# Side-chain replacements in a nanobody against an S1 RNA-binding domain-containing protein

The target is an S1 RNA-binding domain-containing protein from Pseudomonadota.

Target sequence: MELFGEHCSHCSRRADEATRDVESWLKCEFMVDKVGQEFTGVVSSVTSFGLFVELDKVFIDGLIHVTALGDDYYHFDASKHRLLGERTNKSFRLGDSLKVQVVKVNLDDKKIDLALVGAEQKKKVVSKRFKRKQR

Starting nanobody, numbered sequentially rather than by an antibody scheme: QVQLVESGGGLVQPGRSLRLSCAASGYLSYYNPIAWYRQAPGKQRELVASILGSTMTDYADSVKGRFTISRDNGKNTVYLQMNSLKPEDTAVYYCNVMTKDYWGQGTQVTVSS

Here is the predicted structure of the unmutated complex.
Amino acid sequence: MELFGEHCSHCSRRADEATRDVESWLKCEFMVDKVGQEFTGVVSSVTSFGLFVELDKVFIDGLIHVTALGDDYYHFDASKHRLLGERTNKSFRLGDSLKVQVVKVNLDDKKIDLALVGAEQKKKVVSKRFKRKQR
Amino acid sequence: QVQLVESGGGLVQPGRSLRLSCAASGYLSYYNPIAWYRQAPGKQRELVASILGSTMTDYADSVKGRFTISRDNGKNTVYLQMNSLKPEDTAVYYCNVMTKDYWGQGTQVTVSS
Repeated sequence: MELFGEHCSHCSRRADEATRDVESWLKCEFMVDKVGQEFTGVVSSVTSFGLFVELDKVFIDGLIHVTALGDDYYHFDASKHRLLGERTNKSFRLGDSLKVQVVKVNLDDKKIDLALVGAEQKKKVVSKRFKRKQR
Repeated sequence: QVQLVESGGGLVQPGRSLRLSCAASGYLSYYNPIAWYRQAPGKQRELVASILGSTMTDYADSVKGRFTISRDNGKNTVYLQMNSLKPEDTAVYYCNVMTKDYWGQGTQVTVSS
């Protein structure tokens, strides 16, 4: 019964793939209600496009696009697995812990866009002794 | 489980072109960045080009303007079009899924007169 054995293996593999897809979709659907919420996470990949961050507790990767890392130009260094700010010399590396905010969830693509919390430089104007609310 | 198979390498004269292919078998999300790396004898593996989705691309300075990375959405295949090849481009070329650390076996490119 070689044919039956092969068919059963194929169906089992298909069922496993379908289960993974449903779980990913459900995780993303759960995250839709979390847009605007902050999470801690760990940089799981550094790319020229930005940082992939695995969010704690939910174990879903999101992307901080390189243009969202702050007011600087970030160079990707593949050999050191880092993004390095040209002006500030800030670096982001594989394994870094970050605080991030969920900006957008795309259920169709199972994609989560993130923003970096606390690294923004929104006010570079010469201070008038104090800054207004920055949040 | 994803397997990556590189193809299209060969021996060519300087100034000629080659097109490398990286075919992925198994499940691979469109949102996984795919890259081409190369390793010359006695040197470390270096990033050559990367693509996220079908339109977000990045290149090493040494190949910018000569190499083009692209992705065929229907075939789960990534290409590296290498034009104006130089002897310095001689290396084993590998494709890689950047977020999953999956690597192919590599394909040899030799540029020699």

Every structure and binding outcome here is computed, and none is measured.

1. With M98T and T99V in the binder's CDR3, the target is predicted to be engaged worse than by the parent, here the starting design. M98 rests against target T47 and F76, and T99 against target S45 and F52. The replacements shorten one side chain and take the hydroxyl from the other, which may spoil that fit, but the variant cannot be placed reliably. The parent is kept.

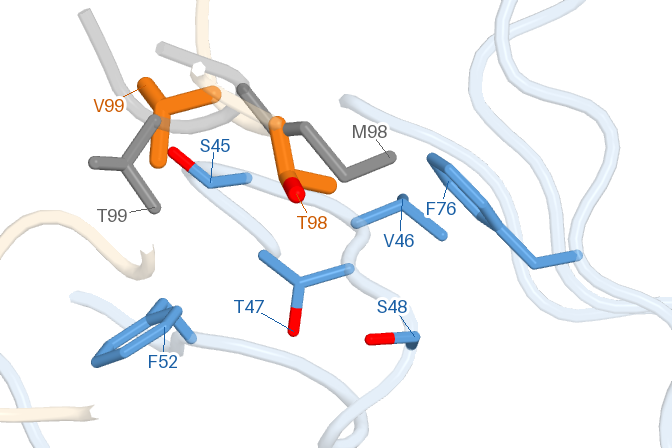
M98T and T99V near target S45, T47, F52 and F76, with old side chains gray, new ones orange and target residues blue. Each close-up shows one of several predicted models, with close polar atoms joined by dashes; a bond that most other predictions lack is treated as absent in the text.

2. The binder with M56R and D58V in CDR2 is a weaker predicted hit than the parent. M56 lies against target F49, and D58 hydrogen-bonds to target S48. A valine side chain cannot make that bond, and arginine brings a positive charge to a nonpolar contact. Either could matter, as the variant has no dependable pose. Both are dropped.

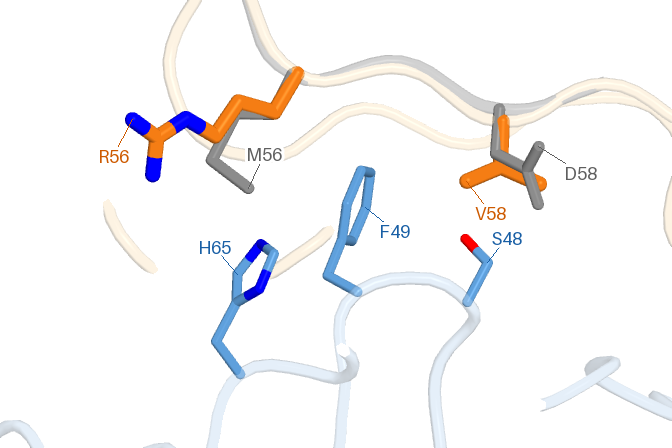
M56R and D58V, laid onto the parent's pose beside target S48, F49 and H65.

3. Modelled engagement of the target wanes in the S50E, M56L, T99Y variant. In the parent, S50 hydrogen-bonds to target S48 and joins M56 against target F49, while T99 meets target S45 and F52. The larger side chains at 50 and 99 may crowd these sites, though no trustworthy pose confirms it. The parent stands.

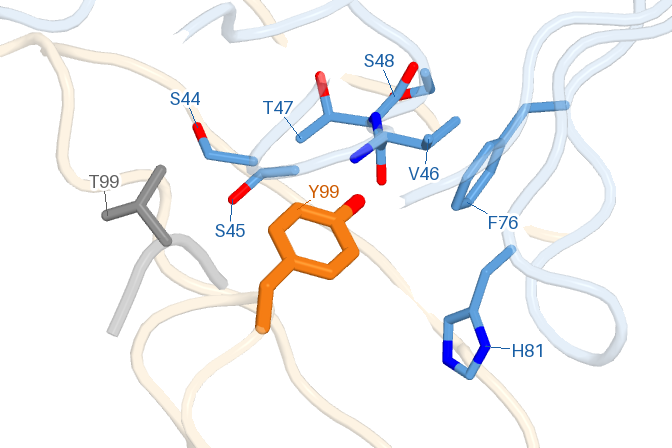
T99Y, overlaid on the parent's pose near target S45, T47, F76 and H81.

4. Y27H, S50A and I51Y together are predicted to give what is probably a worse binder. Y27 in CDR1 only grazes target R20 and D21, as I51 does target F49. The clearest chemical loss is the S50 hydroxyl that bonds to target S48, but with three replacements and an uncertain placement the cause stays open. None is retained.

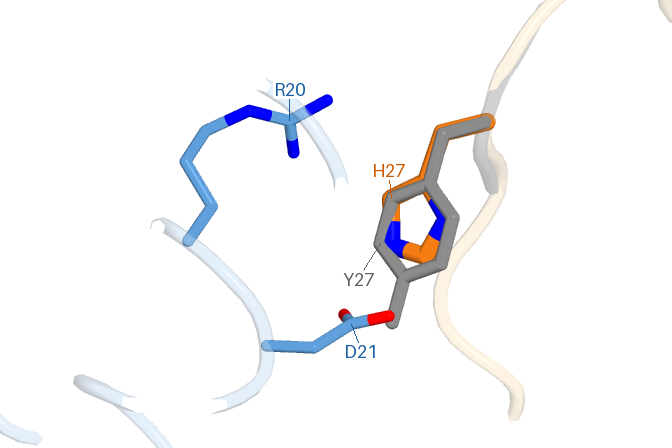
Y27H, superposed on the parent's pose beside target R20 and D21.

5. The calculations indicate that M98E with T99N favors complex formation. M98 formerly packed against target T47 and F76, whereas E98 hydrogen-bonds to both the backbone and side chain of target S48. N99 trades threonine's packing for a hydrogen bond to target S45. The binder shifts, bringing M56 onto target L63 and taking framework L47 off target F76. Polar partners appear to suit the two target serines, and this variant becomes the parent.

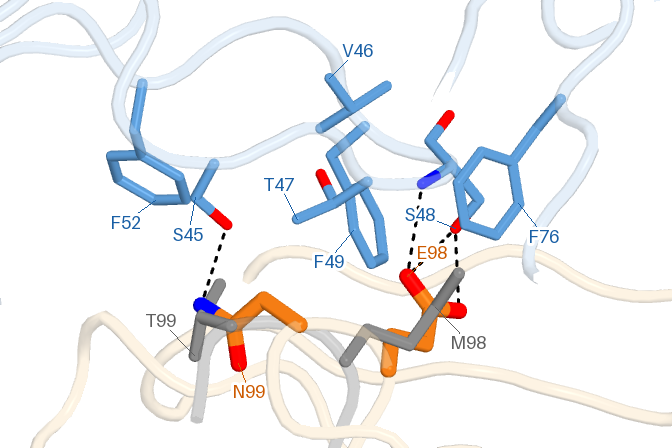
M98E and T99N with target S45, T47, S48, F52 and F76.

6. With G26N and Y59R, the binder is computed to underperform the parent by a wide margin. G26 only brushes target R13 and E17, and Y59 has no lasting contact, so the contacts do not explain the result. The variant lacks a reliable pose, and one possibility is that CDR1 needs the backbone freedom of glycine. The parent is kept.

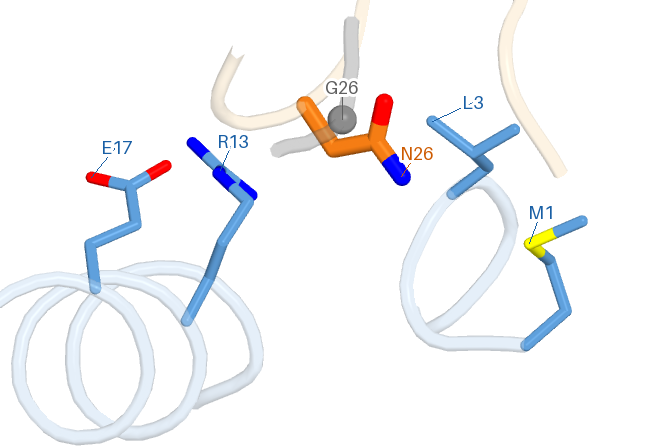
G26N, laid onto the parent's pose near target M1, L3, R13 and E17.

7. With I51V and S54Y in place, predicted engagement is worse than the parent's. Binder position 51 skims target F49 before and after. S54, however, hydrogen-bonds to target D109, while Y54 merely grazes target K110. The pose moves and N99 gains packing against target S45, which apparently does not repay the lost CDR2 bond. Neither replacement is carried forward.

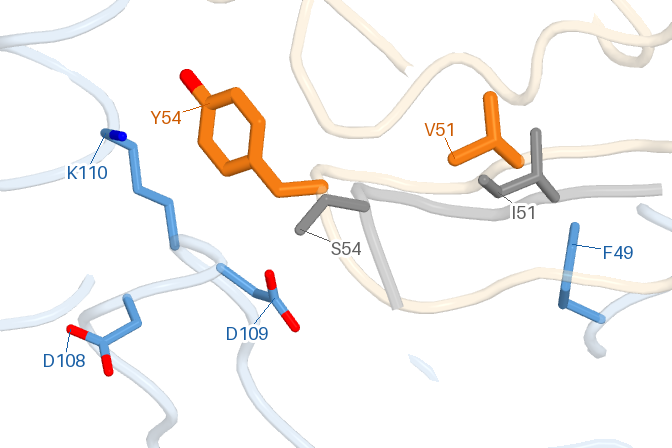
S54Y and I51V with target F49, D108, D109 and K110.

8. The binder carrying L52Y and D58E is a far weaker hit than the parent in the prediction. L52 sits against target F49 and F52, and D58 now also rests on target F49. Both replacements enlarge CDR2 side chains beside these rings, so crowding is plausible, although no convincing pose emerges. The parent is unchanged.

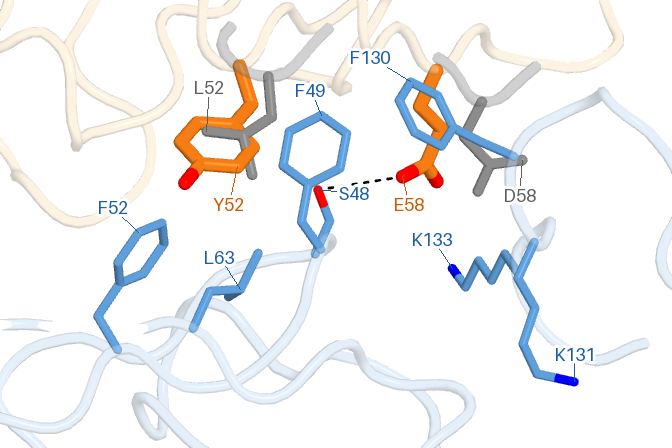
L52Y and D58E with target S48, F49, F52 and L63.

9. Predicted engagement intensifies with M56E and D58Q. M56 touched target F49, L63, H65 and K111; E56 keeps the phenylalanine and histidine contacts and adds a hydrogen bond to the histidine. Q58 stays on target F49 and bonds to the backbone of target S48, perhaps because an amide can donate a hydrogen bond where a carboxylate cannot. As the pose shifts, P33 meets target F52, framework Y37 meets target A78, and S50 bonds to target S48, while Y27 leaves target E17 and L52 leaves target F52. Both replacements pass into the parent.

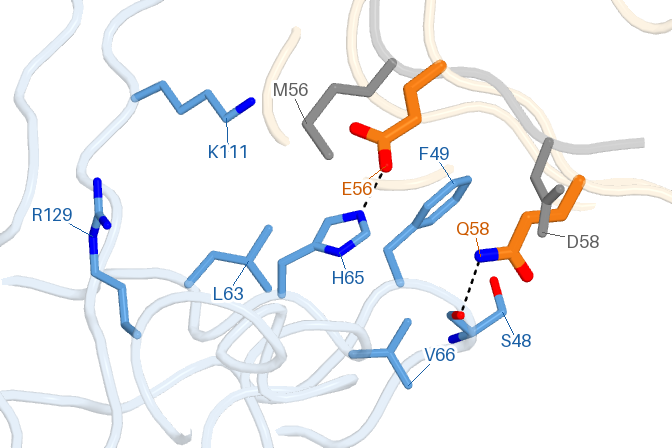
M56E and D58Q with target S48, F49, L63, H65 and K111.

10. P33H with E98Y probably makes a far worse binder, according to the prediction. P33 nestles against target T47, F49 and F52, and E98 holds target S48 through two hydrogen bonds. Histidine may be too large for the proline's site, and tyrosine removes the carboxylate. The variant cannot be positioned with confidence and is set aside.

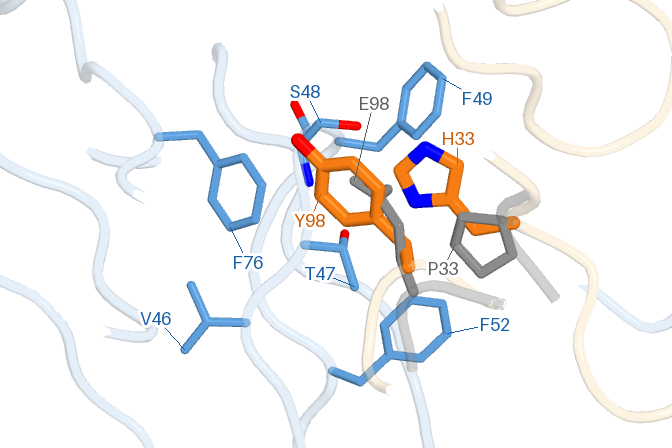
E98Y and P33H, overlaid on the parent's pose with target T47, S48, F49 and F52.

11. By calculation, S29G, Y30L and Y31E in CDR1 favor complex formation. Binder position 29 has no stable contact in either form, but L30 reaches target D109, where Y30 had no steady partner. Y31 lay against target F52 and K111 and bonded to the backbone of target I112. E31 instead hydrogen-bonds to target S24 and packs against target K110, whose positive charge may suit an acid. All three replacements are carried forward.

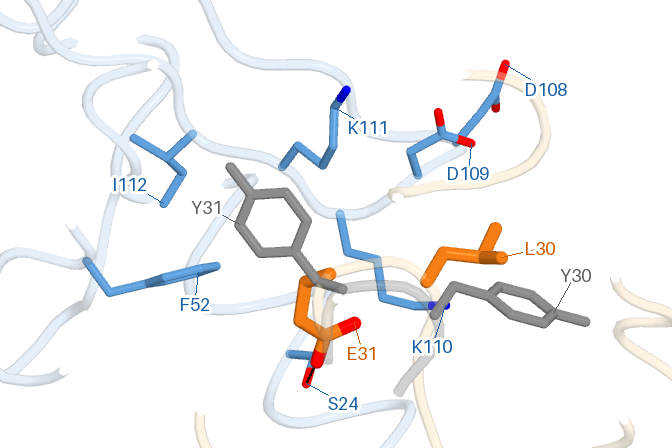
Y31E and Y30L with target S24, F52, D109, K110, K111 and I112.

12. With L30P and Q58N, the binder is expected to outperform the parent. P30 preserves the contact with target D109. The shorter N58 keeps the bond to the target S48 backbone and the contact with target F49, though it no longer packs against that serine. Elsewhere, Y27 gains a hydrogen bond to target K110. Proline may steady CDR1, but this round does not separate the two effects. The variant becomes the parent.

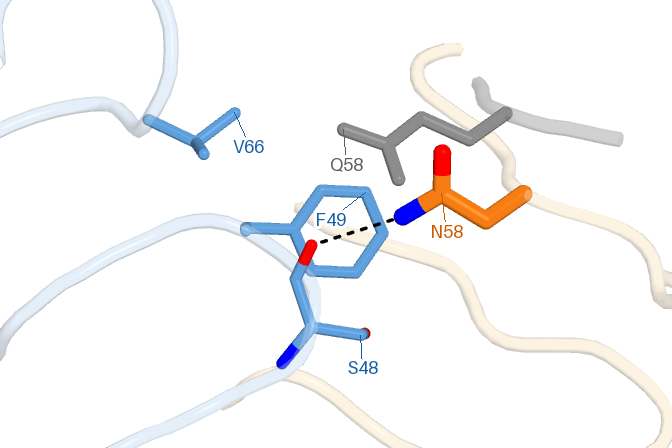
Q58N with target S48, F49 and V66.

13. With E31W and P33T in place, the modelled binder engages the target far worse than the parent does. E31 bonds to target S24, makes a backbone-to-backbone bond with target D109 and touches target K110; W31 lies instead on target F52, L63 and K111. T33 keeps target T47 and F49 but loses target F52. P30 slides from target D109 to K110, and Y27 loses its packing on target S24 and its bond to target K110. The added aromatic contact seems a poor exchange for this CDR1 network, and the parent stays.

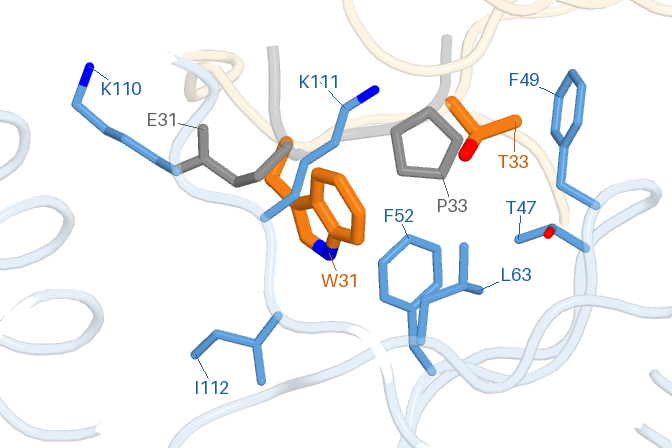
E31W and P33T with target T47, F49, F52, L63 and K111.

14. The binder with S50Q and N99Y is a much weaker predicted hit than the parent. The small S50 bonds to target S48 while touching target F49, and N99 rests on target F52. As in round 3, enlarging both side chains may overfill the interface, though there is no firm pose to inspect. Both replacements are discarded.

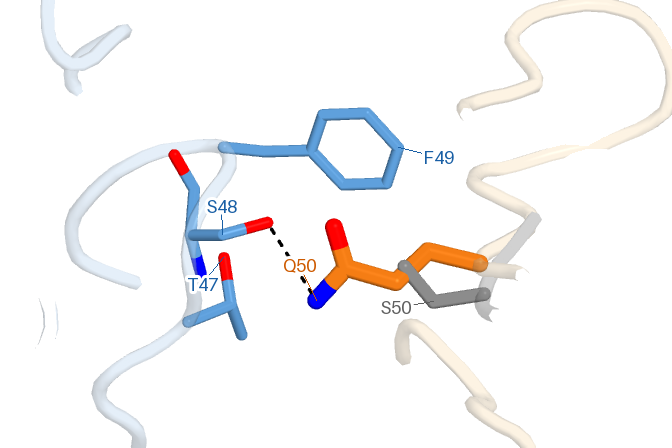
S50Q with target T47, S48 and F49.

15. Computed engagement wanes sharply with P30Y and E98M, which restore two starting residues. P30 touches target D109, and E98 packs against target T47 and S48 and bonds twice to the serine. Methionine cannot reproduce those bonds, and tyrosine at 30 had no steady contact earlier. Either loss could contribute, since the variant's placement is unresolved. The parent is retained.

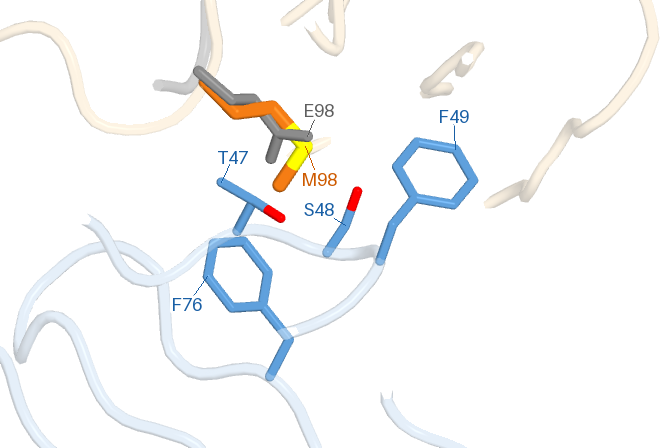
E98M, laid onto the parent's pose with target T47, S48, F49 and F76.

16. The prediction marks E31Q, L52V and E98D as probably giving a far worse binder. In the parent, E31 engages target S24, D109 and K110, L52 lies against target F49 and K111, and E98 bonds to target S48. These conservative replacements remove one charge and shorten two side chains, suggesting that charge, reach or both matter. No secure pose distinguishes the possibilities, and the parent stands.

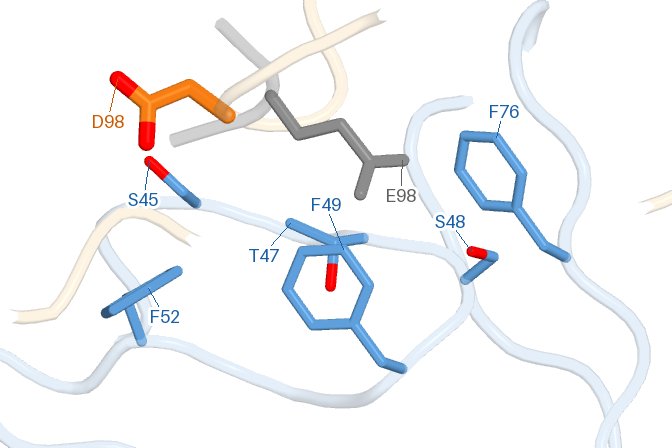
E98D with target S45, T47, S48 and F49.

17. The calculations indicate that P30D with E31Y strongly disfavors complex formation. D30 exchanges proline's contact with target D109 for a salt bridge to target K110. Y31 returns to target F52 and K111, giving up the bonds to target S24 and D109. Y27 again loses its packing on target S24 and its bond to target K110, and L52 leaves target K111. One salt bridge apparently cannot offset these losses, and the parent is kept.

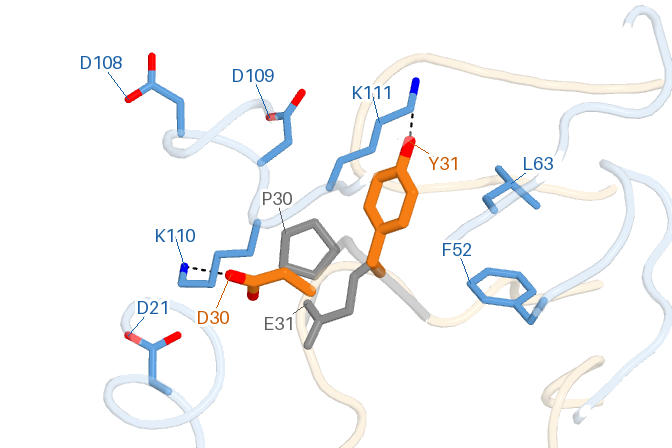
E31Y and P30D with target F52, D109, K110 and K111.

The best design is the one from round 12, which is predicted to bind far better than the start and has a confidently modelled interface. It carries S29G, Y30P, Y31E, M56E, D58N, M98E and T99N.

Final sequence: QVQLVESGGGLVQPGRSLRLSCAASGYLGPENPIAWYRQAPGKQRELVASILGSTETNYADSVKGRFTISRDNGKNTVYLQMNSLKPEDTAVYYCNVENKDYWGQGTQVTVSS

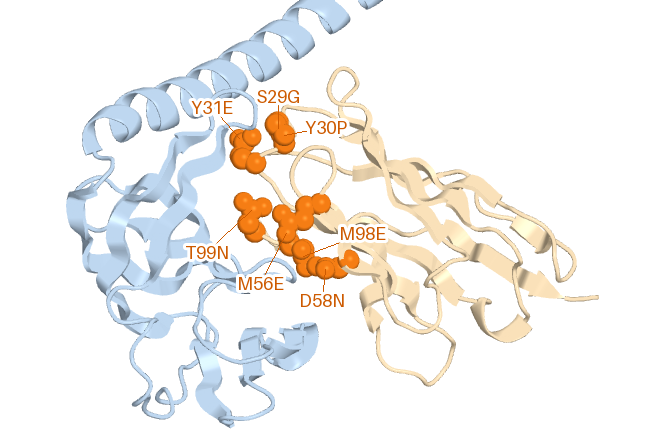
The whole final complex, with the target pale blue, the binder pale orange and side chains that differ from the start as orange spheres.

The predictions favor a binder that surrounds target F49 and F52 with modestly sized side chains and supplies hydrogen bonds to the polar groups nearby. Every round changes several residues, so the preference at any one position is an inference.

Around target S48, the favored binder residues are a glutamate at 98, a small hydroxyl-bearing serine at 50 and an amide at 58. Proline at 33, leucine at 52 and asparagine at 99 cover the target phenylalanines. Glutamate at 56 combines packing on target F49 with a bond to target H65, and framework Y37 rests on target A78. At a second patch, formed by target R20, D21, S24, D109 and K110, the predictions favor tyrosine at binder position 27, proline at 30 and glutamate at 31.

The choices to avoid in the binder, each seen only in variants predicted to bind worse, are replacing S50, P33 or L52, putting tyrosine at 99, and exchanging E98 for another residue, even aspartate. Once E31 is present, the predictions also argue against an aromatic residue there, since its packing against target F52 and K111 comes with the loss of hydrogen bonds across CDR1.